# A helical minibinder and the loops of a CPCC protein

The starting design was an 88-residue minibinder that laid its second helix across a loop-rich face of a cysteine-rich CPCC domain-containing protein from Streptomyces. All structures and binding effects described here were predicted, not measured.

Target: MTGPRHHPAPPPPPLPPLEELLPCPCCGHRTLGELWAYEICPVCYWEEDPFQLRHPTSGGGPNHGLSLIEAQANYRRIGAVTEEMRRYVRPPRDDEPVDPGFRPADPGRDPFEQGPAHDPMPGDLTTLYYWRPTYWRRHLAP

Starting design: VEYEELLEIIEEFRDDPEVRDLYDEYEINLAYVYMMYENYPEEFDYSANRLEFKLEELRENPDITEKELEAVDAFLDALEELREAAAQ

In silico complex, binder last:
């Protein structure tokens, strides 16, 4: 007899609802509630702007001259977009995983727009995520 | 206003090696602000103001060259033409 204990291992906790949160393109952690709302990621302190995801080499957005590519490198090195912002960030929570397939942007391999473009934003802004198979430019050469 | 009219204002700098990095960066920014003017008028002022602040910050950089200053002023002129068109 297995004794007075009546249970196998407890069931795993419920998974969080899929895709309620969107990835921050700087750190890859799913921390953002919506795109084009200028939310600040609590894990790395990147201020979300679809311009800089669409143009990852540009410093023209709200991140004080820092491009997305530069911010990604800083996060990997020091845990925040800049040294000054290290005191404001926190570690990612368990419900803030890195988005599947996330990696730093690579203009040599990712087919980002090459120079000025004034076509409208995609209707689904999540297709700006260059590491996802749904990337809006996935069929183009870099 | 047509985007090509803005490009004419900055055209003399397009292939100038002295300002190549500046020109390439800010042409991307200007095109984005033009896209806001055409498609997202509620976002236009924010994007135009952000571009203007960046250009003014460059203008005040003590290391800016005379040619770079001329290019920045041309980009500011293009942006002002766009603001005037948006105000109509």
């Amino acid at each position: 007899m297995t004794g007075p204990r009546h249970h196998p291992a407890p069931p795993p906790p419920p998974l969080p609802p899929l895709e309620e949160l969107l990835p921050c393109p700087c750190c890859g952690h799913r921390t953002l509630g919506e795109l084009w709302a200028y939310e600040i990621c609590p894990v790395c302190y990147w201020e979300e702007d679809p311009f800089q995801l669409r143009h990852p080499t540009s410093g023209g957005g709200p991140n004080h001259g820092l491009s997305l590519i530069e911010a990604q490198a800083n996060y990997r090195r020091i845990g925040a977009v800049t040294e000054e912002m290290r005191r404001y960030v926190r570690p990612p929570r368990d419900d803030e995983p890195v988005d599947p397939g996330f990696r730093p942007a690579d203009p040599g391999r990712d087919p980002f727009e090459q120079g000025p473009a004034h076509d409208p934003m995609p209707g689904d802004l999540t297709t700006l995520y260059y590491w996802r198979p749904t990337y809006w430019r996935r069929h183009l050469a870099p | 206003v047509e985007y090509e009219e803005l490009l004419e204002i900055i055209e003399e700098f397009r292939d100038d090696p002295e300002v190549r990095d500046l020109y390439d960066e800010y042409e991307i920014n200007l095109a984005y602000v033009y896209m806001m003017y055409e498609n997202y008028p509620e976002e236009f002022d924010y994007s135009a103001n952000r571009l203007e602040f960046k250009l003014e910050e460059l203008r005040e950089n003590p290391d800016i060259t005379e040619k770079e200053l001329e290019a920045v002023d041309a980009f500011l002129d293009a942006l002002e033409e766009l603001r005037e068109a948006a105000a109509q």

Along the binder's helix 2, Glu25 hydrogen-bonded to the target loop around Ser58, while Ile28, Asn29 and Tyr32 gathered around target Phe51, and Met35 lay against target His118, Pro120 and Met121. Binder Met36, Tyr40 and Glu43 met target Trp36. From helix 3, Arg50 formed a salt bridge with target Asp49.

## The Ser58 loop and the nonpolar patches

For Glu25His + Tyr46Asn, the model expected binding to fall sharply. Glu25 had hydrogen-bonded to target Ser58 and the backbone of Gly59 and Gly60, and Tyr46 on helix 3 had rested against target Tyr38. No reliable pose emerged, but histidine probably mimicked the carboxylate poorly, and asparagine offered no aromatic ring.

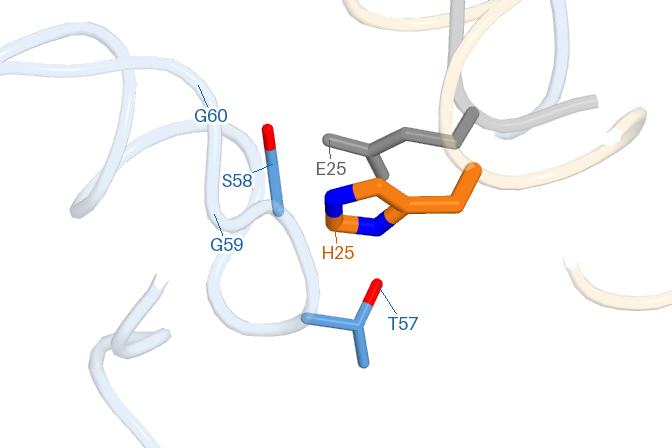
Glu25His beside target Ser58, Gly59 and Gly60, with the old side chain gray, the new one orange and target residues blue. These views use one predicted model apiece and draw its polar contacts as dashes; the description keeps to bonds found in a majority of the models.

As a result of Ile28Gly + Met35Arg, predicted affinity decreased greatly, and the binder's placement became uncertain. Glycine removed the side chain that had touched target Phe51, His55, Gly115 and Pro116. Arginine put a charge where Met35 had met a largely nonpolar surface. Either could have been costly.

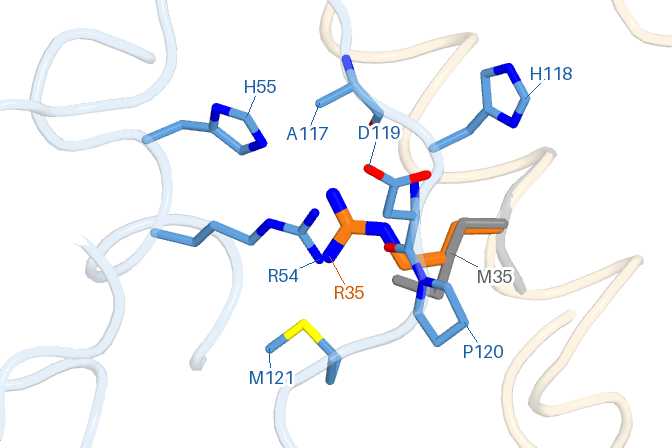
Met35Arg overlaid on the earlier pose, near target His118, Pro120 and Met121.

Carrying Tyr3Leu + Tyr40Met, the binder formed a far weaker modelled interaction than the running best, with no dependable pose. Tyr3 on helix 1 had touched target His118. Tyr40, in the loop after helix 2, had leaned on target Trp36 and Met121 and hydrogen-bonded to the latter's backbone. Neither replacement had a ring or hydroxyl.

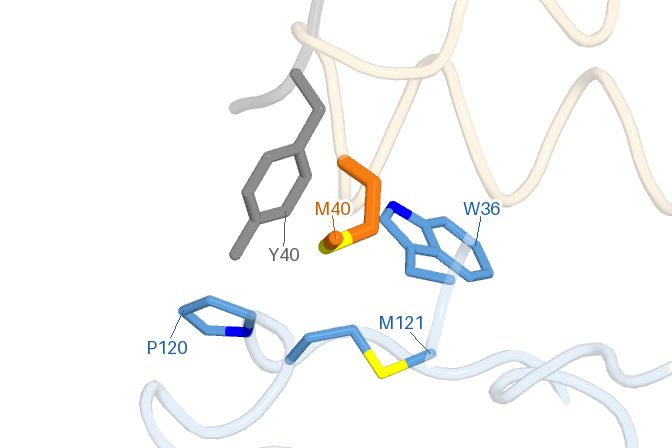
Tyr40Met beside target Trp36, Pro120 and Met121.

## The binder's body and its target-facing surface

With Ile9Tyr + Arg20Lys, the binder was predicted to bind more readily, and this design became the running best. Neither position, on helices 1 and 2 respectively, touched the target consistently before or after, and binder Ala31 lost its contact with target Ala117. The contacts did not explain the gain.

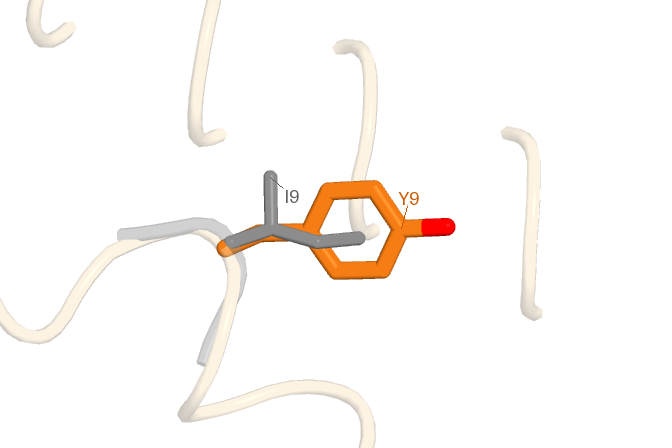
Ile9Tyr, with no target residue close enough to be drawn.

For Ile28Asn + Met36Val, the model expected a steep fall in binding. Asn28 stayed against target Phe51 and His55 and made hydrogen bonds to His55 and the Ala117 backbone, but left Gly115 and Pro116. Val36 only grazed target Trp36, and binder Tyr34 came off target His118. The new hydrogen bonds apparently could not repay the lost packing.

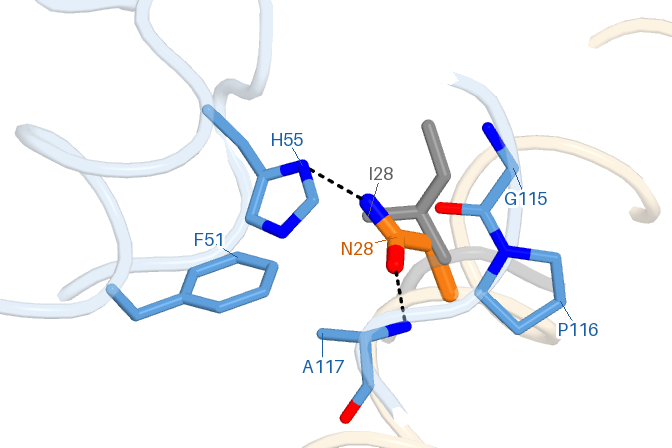
Ile28Asn among target Phe51, His55, Pro116 and Ala117.

As a result of Tyr3Phe + Arg50Lys, computed affinity dropped heavily, and the binder sat differently. Phe3 had no lasting target contact. Arg50 had paired with target Asp49, hydrogen-bonded to the Gly60 backbone and touched Gly61, whereas Lys50 paired with target Glu47 and touched Pro62. Lysine kept the charge but perhaps could not reproduce arginine's broader hydrogen bonding.

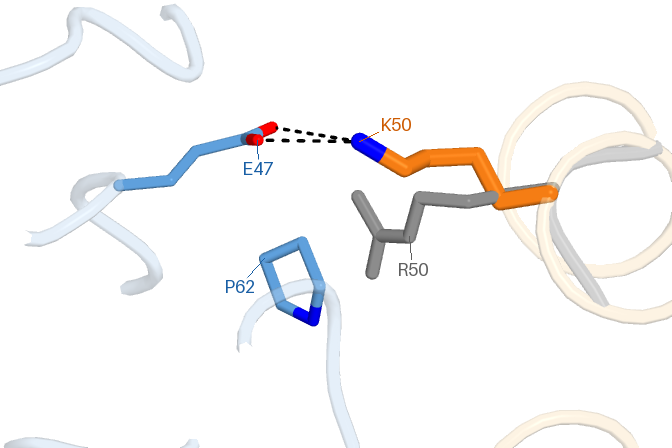
Arg50Lys near target Glu47 and Pro62, with the old binder overlaid on the new pose.

## Around target Trp36

Carrying Met36Ser + Tyr40Phe, the binder had a much weaker predicted interaction than the running best and could not be placed reliably. Serine offered little to cover target Trp36, and phenylalanine lacked the hydroxyl that presumably bonded to the target's Met121 backbone.

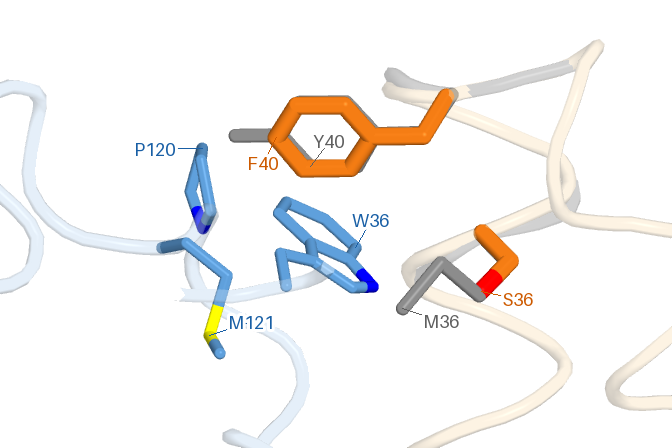
Met36Ser + Tyr40Phe overlaid on the earlier pose, near target Trp36 and Met121.

For Glu27Tyr + Glu43Phe, binding was expected to fall a long way. Glu27 on helix 2 had rested against target Pro116, and Glu43 on helix 3 against target Trp36. Aromatic rings often suit such partners, so without a trustworthy pose the cause remained unclear.

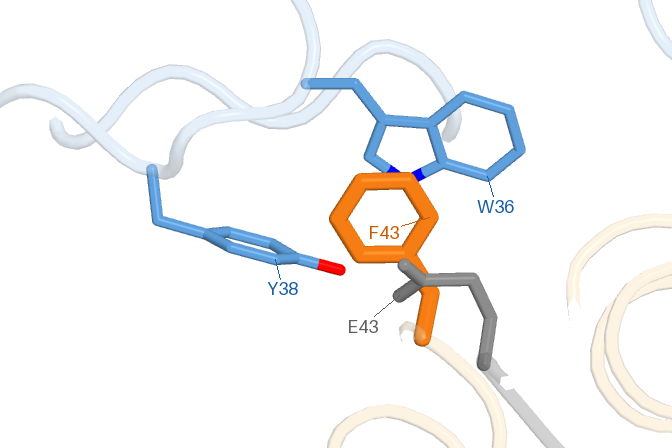
Glu43Phe beside target Trp36 and Tyr38.

Following Met36His + Tyr40Phe, predicted affinity decreased sharply, leaving the pose unsettled. Histidine brought more bulk than serine to the position facing target Trp36, but was still polar. Since both designs also removed the Tyr40 hydroxyl, the effects could not be separated.

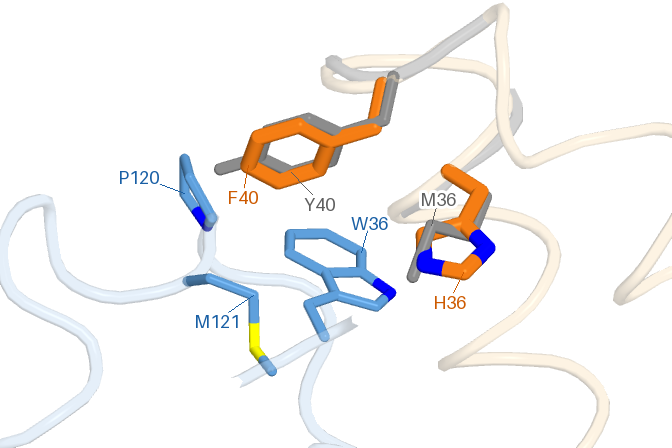
Met36His + Tyr40Phe overlaid on the earlier pose, near target Trp36 and Met121.

Carrying Tyr40Ile + Lys54Gln, the binder made a far weaker modelled interaction than the running best, with no clear placement. Isoleucine lacked tyrosine's reach and hydroxyl, probably loosening the hold on target Trp36 and Met121. Lys54 on helix 3 had touched target Gly60, so its replacement may also have mattered.

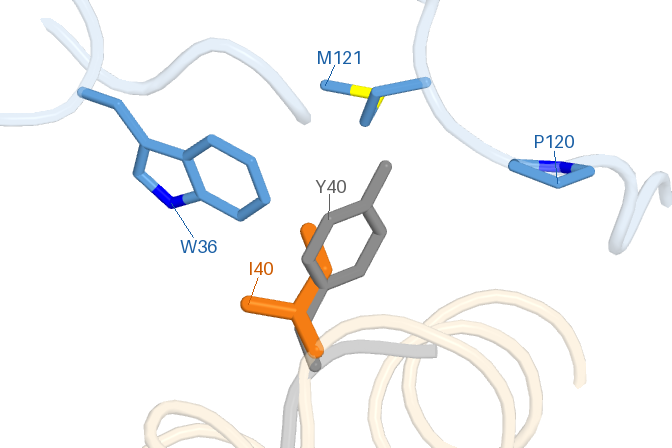
Tyr40Ile overlaid on the earlier pose, near target Trp36 and Met121.

## The stretch from target His118 to Met121

With Met35Val + Glu43Gly, the binder was expected to bind much less readily, and its pose was unresolved. Valine was probably too short to span target His118, Pro120 and Met121, while glycine left no side chain for target Trp36. Both also tend to favor helices less than the residues they replaced.

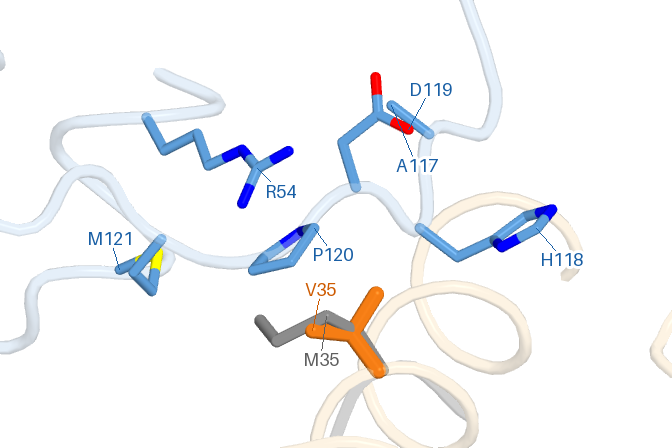
Met35Val overlaid on the earlier pose, near target His118, Pro120 and Met121.

For Met35Val + Arg50Phe, the model expected binding to fall steeply and found no convincing pose. Besides shortening binder residue 35 again, this design removed the positive partner of target Asp49. A phenyl ring could not hydrogen-bond to the target's Gly60 backbone either.

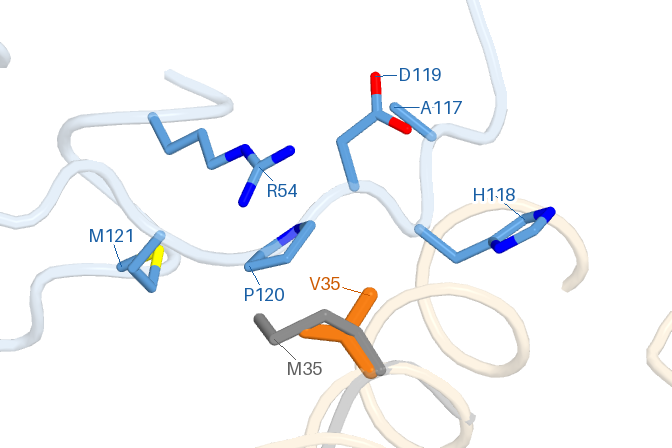
Met35Val superimposed on the earlier pose, along target Ala117 to Met121.

## Target Phe51 and Tyr38

As a result of Ile28Asn + Tyr46Phe, computed affinity decreased greatly. Phe46 still met target Tyr38, but Asn28 retained only target Phe51. Binder Glu25 gained packing against target Gly59, while Glu43 lost target Trp36 and Arg50 lost target Gly61. Reduced packing at position 28 was a plausible cause, though not an isolated one.

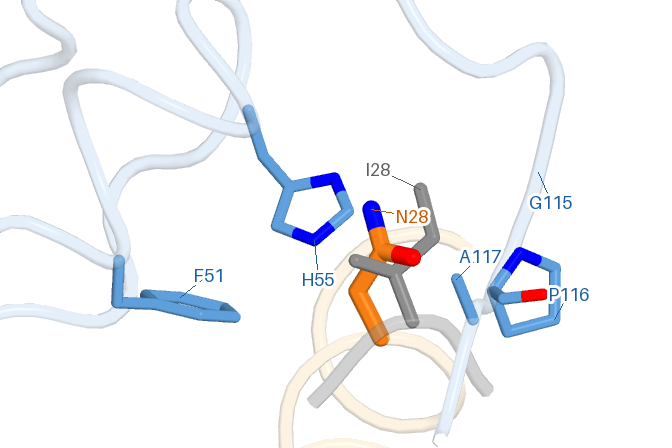
Ile28Asn with target Phe51, His55, Gly115 and Pro116.

Carrying Ile28Thr + Tyr46Lys, the binder formed a much weaker predicted interaction than the running best, and it shifted. Thr28 moved to target Gly59 and Gly65, Lys46 scarcely reached target Tyr38, and Glu25 lost its hydrogen bonds to target Ser58 and Gly59. New contacts, including a hydrogen bond from binder Tyr32 to target Asp49, apparently did not compensate.

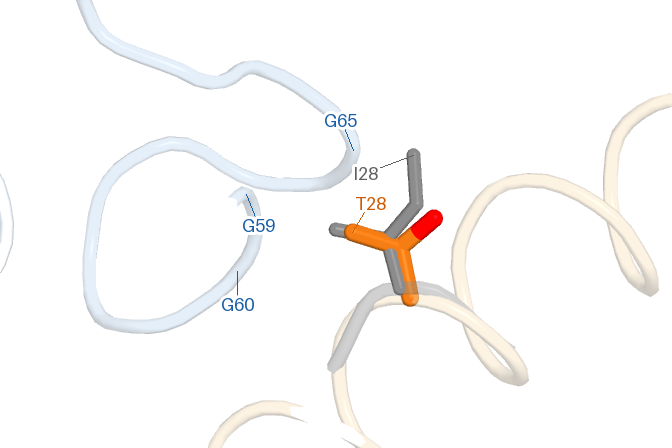
Ile28Thr near target Gly59, Gly60 and Gly65, with the old binder overlaid on the new pose.

## Target Pro116 and Trp36

With Tyr3Phe + Met36Leu, the binder was predicted to bind more readily, making this the running best. Phe3 kept target His118 and added Pro116, while Leu36 preserved nonpolar contact with target Trp36. Binder Ala31 regained target Ala117, and Ile28 lost target Pro116. Either mutation could have supplied the gain, but the result suggested that Arg50Lys had been the problem in the earlier Phe3 design.

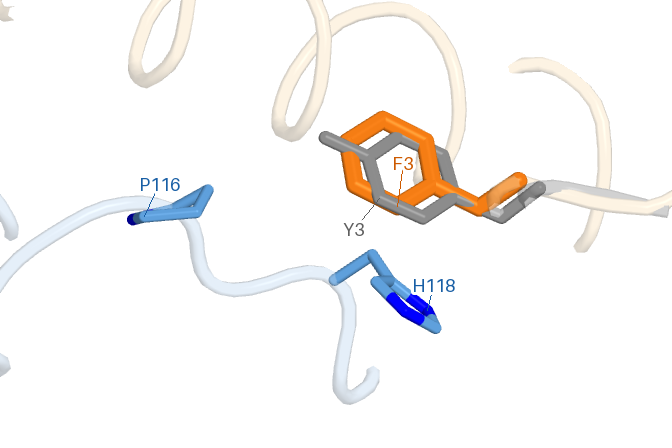
Tyr3Phe beside target Pro116 and His118.

For Ala31Leu + Leu36Ile, the model expected a large fall in binding and gave no reliable placement. Ala31 on helix 2 had sat close against target Pro116 and Ala117, where leucine may not have fitted. Isoleucine, which like valine branches next to the backbone, may also have met target Trp36 poorly.

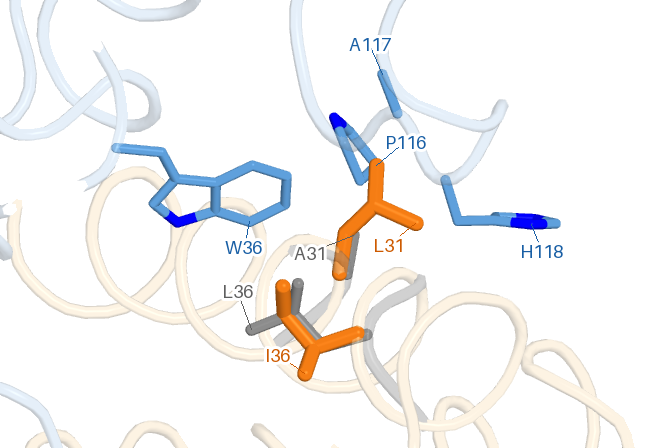
Ala31Leu + Leu36Ile overlaid on the earlier pose, near target Trp36, Pro116 and Ala117.

## The glycine loop and the middle of the interface

As a result of Asn29Glu + Glu43Phe, predicted affinity decreased. Glu29 kept target Phe51 and added packing and a backbone hydrogen bond at Gly60. Phe43 kept target Trp36 and added Tyr38, and binder Lys54 bonded to the target's Gly59 backbone. However, Arg50 lost its hydrogen bond to target Gly60, and Phe3 and Ala31 left target Pro116 and Ala117 respectively. These losses perhaps outweighed the additions.

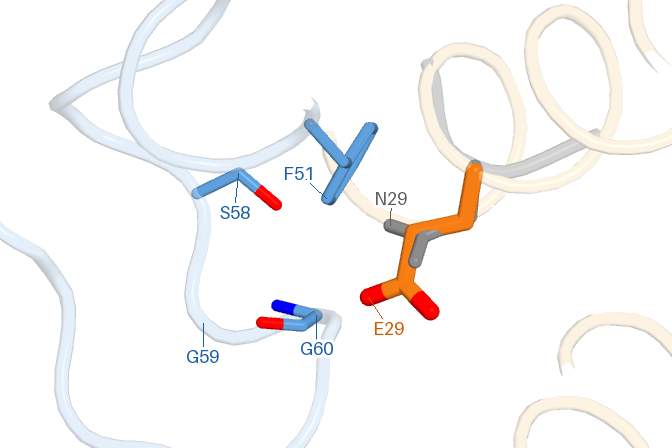
Asn29Glu beside target Phe51, Gly59 and Gly60.

Carrying Ile28Arg + Met35Arg, the binder had a far weaker modelled interaction than the running best, and no credible pose. Ile28 had fitted against target Phe51, His55 and Gly115, and Met35 against target His118, Pro120 and Met121. Burying long, charged side chains there was probably unfavorable.

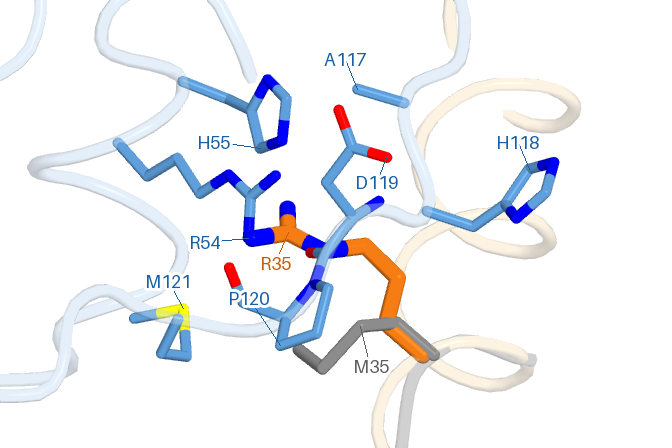
Met35Arg superimposed on the earlier pose, near target Arg54, His118 and Met121.

## The whole interface

The best design overall carried Tyr3Phe + Ile9Tyr + Arg20Lys + Met36Leu. It was predicted to bind far better than the start, with a confidently modelled interface.

Final design: VEFEELLEYIEEFRDDPEVKDLYDEYEINLAYVYMLYENYPEEFDYSANRLEFKLEELRENPDITEKELEAVDAFLDALEELREAAAQ

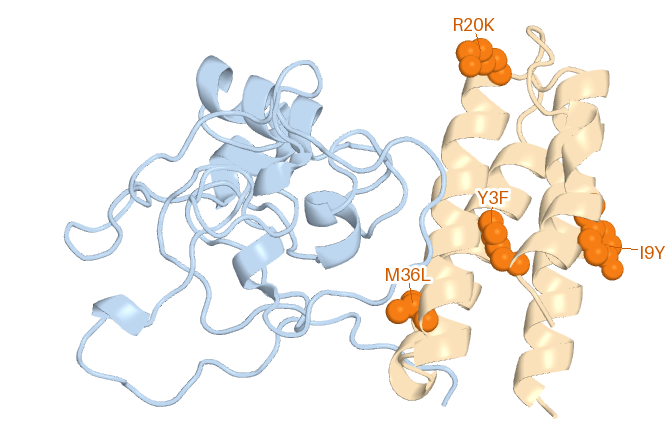
The final complex, with the target pale blue, the binder pale orange and side chains that differ from the start as orange spheres.

Because mutations came in pairs, preferences at single positions remained inferences. The predictions favored a nonpolar face on helix 2: Ile28 against target Phe51 and His55, a small Ala31 against target Pro116, and a long Met35 across target His118, Pro120 and Met121. Leucine at 36 suited target Trp36, in company with phenylalanine at 3 against target Pro116 and His118.

Around that face, the predictions favored keeping Glu25 for the target's Ser58 loop, Arg50 for its Asp49 and Gly60, Tyr40 for its Trp36 and Met121 backbone, Glu43 beside its Trp36, and Tyr46 against its Tyr38. They disfavored designs with shorter or charged residues at 28 and 35, extra bulk at 31, or polar or beta-branched residues at 36, as well as designs that gained new contacts at the expense of established ones.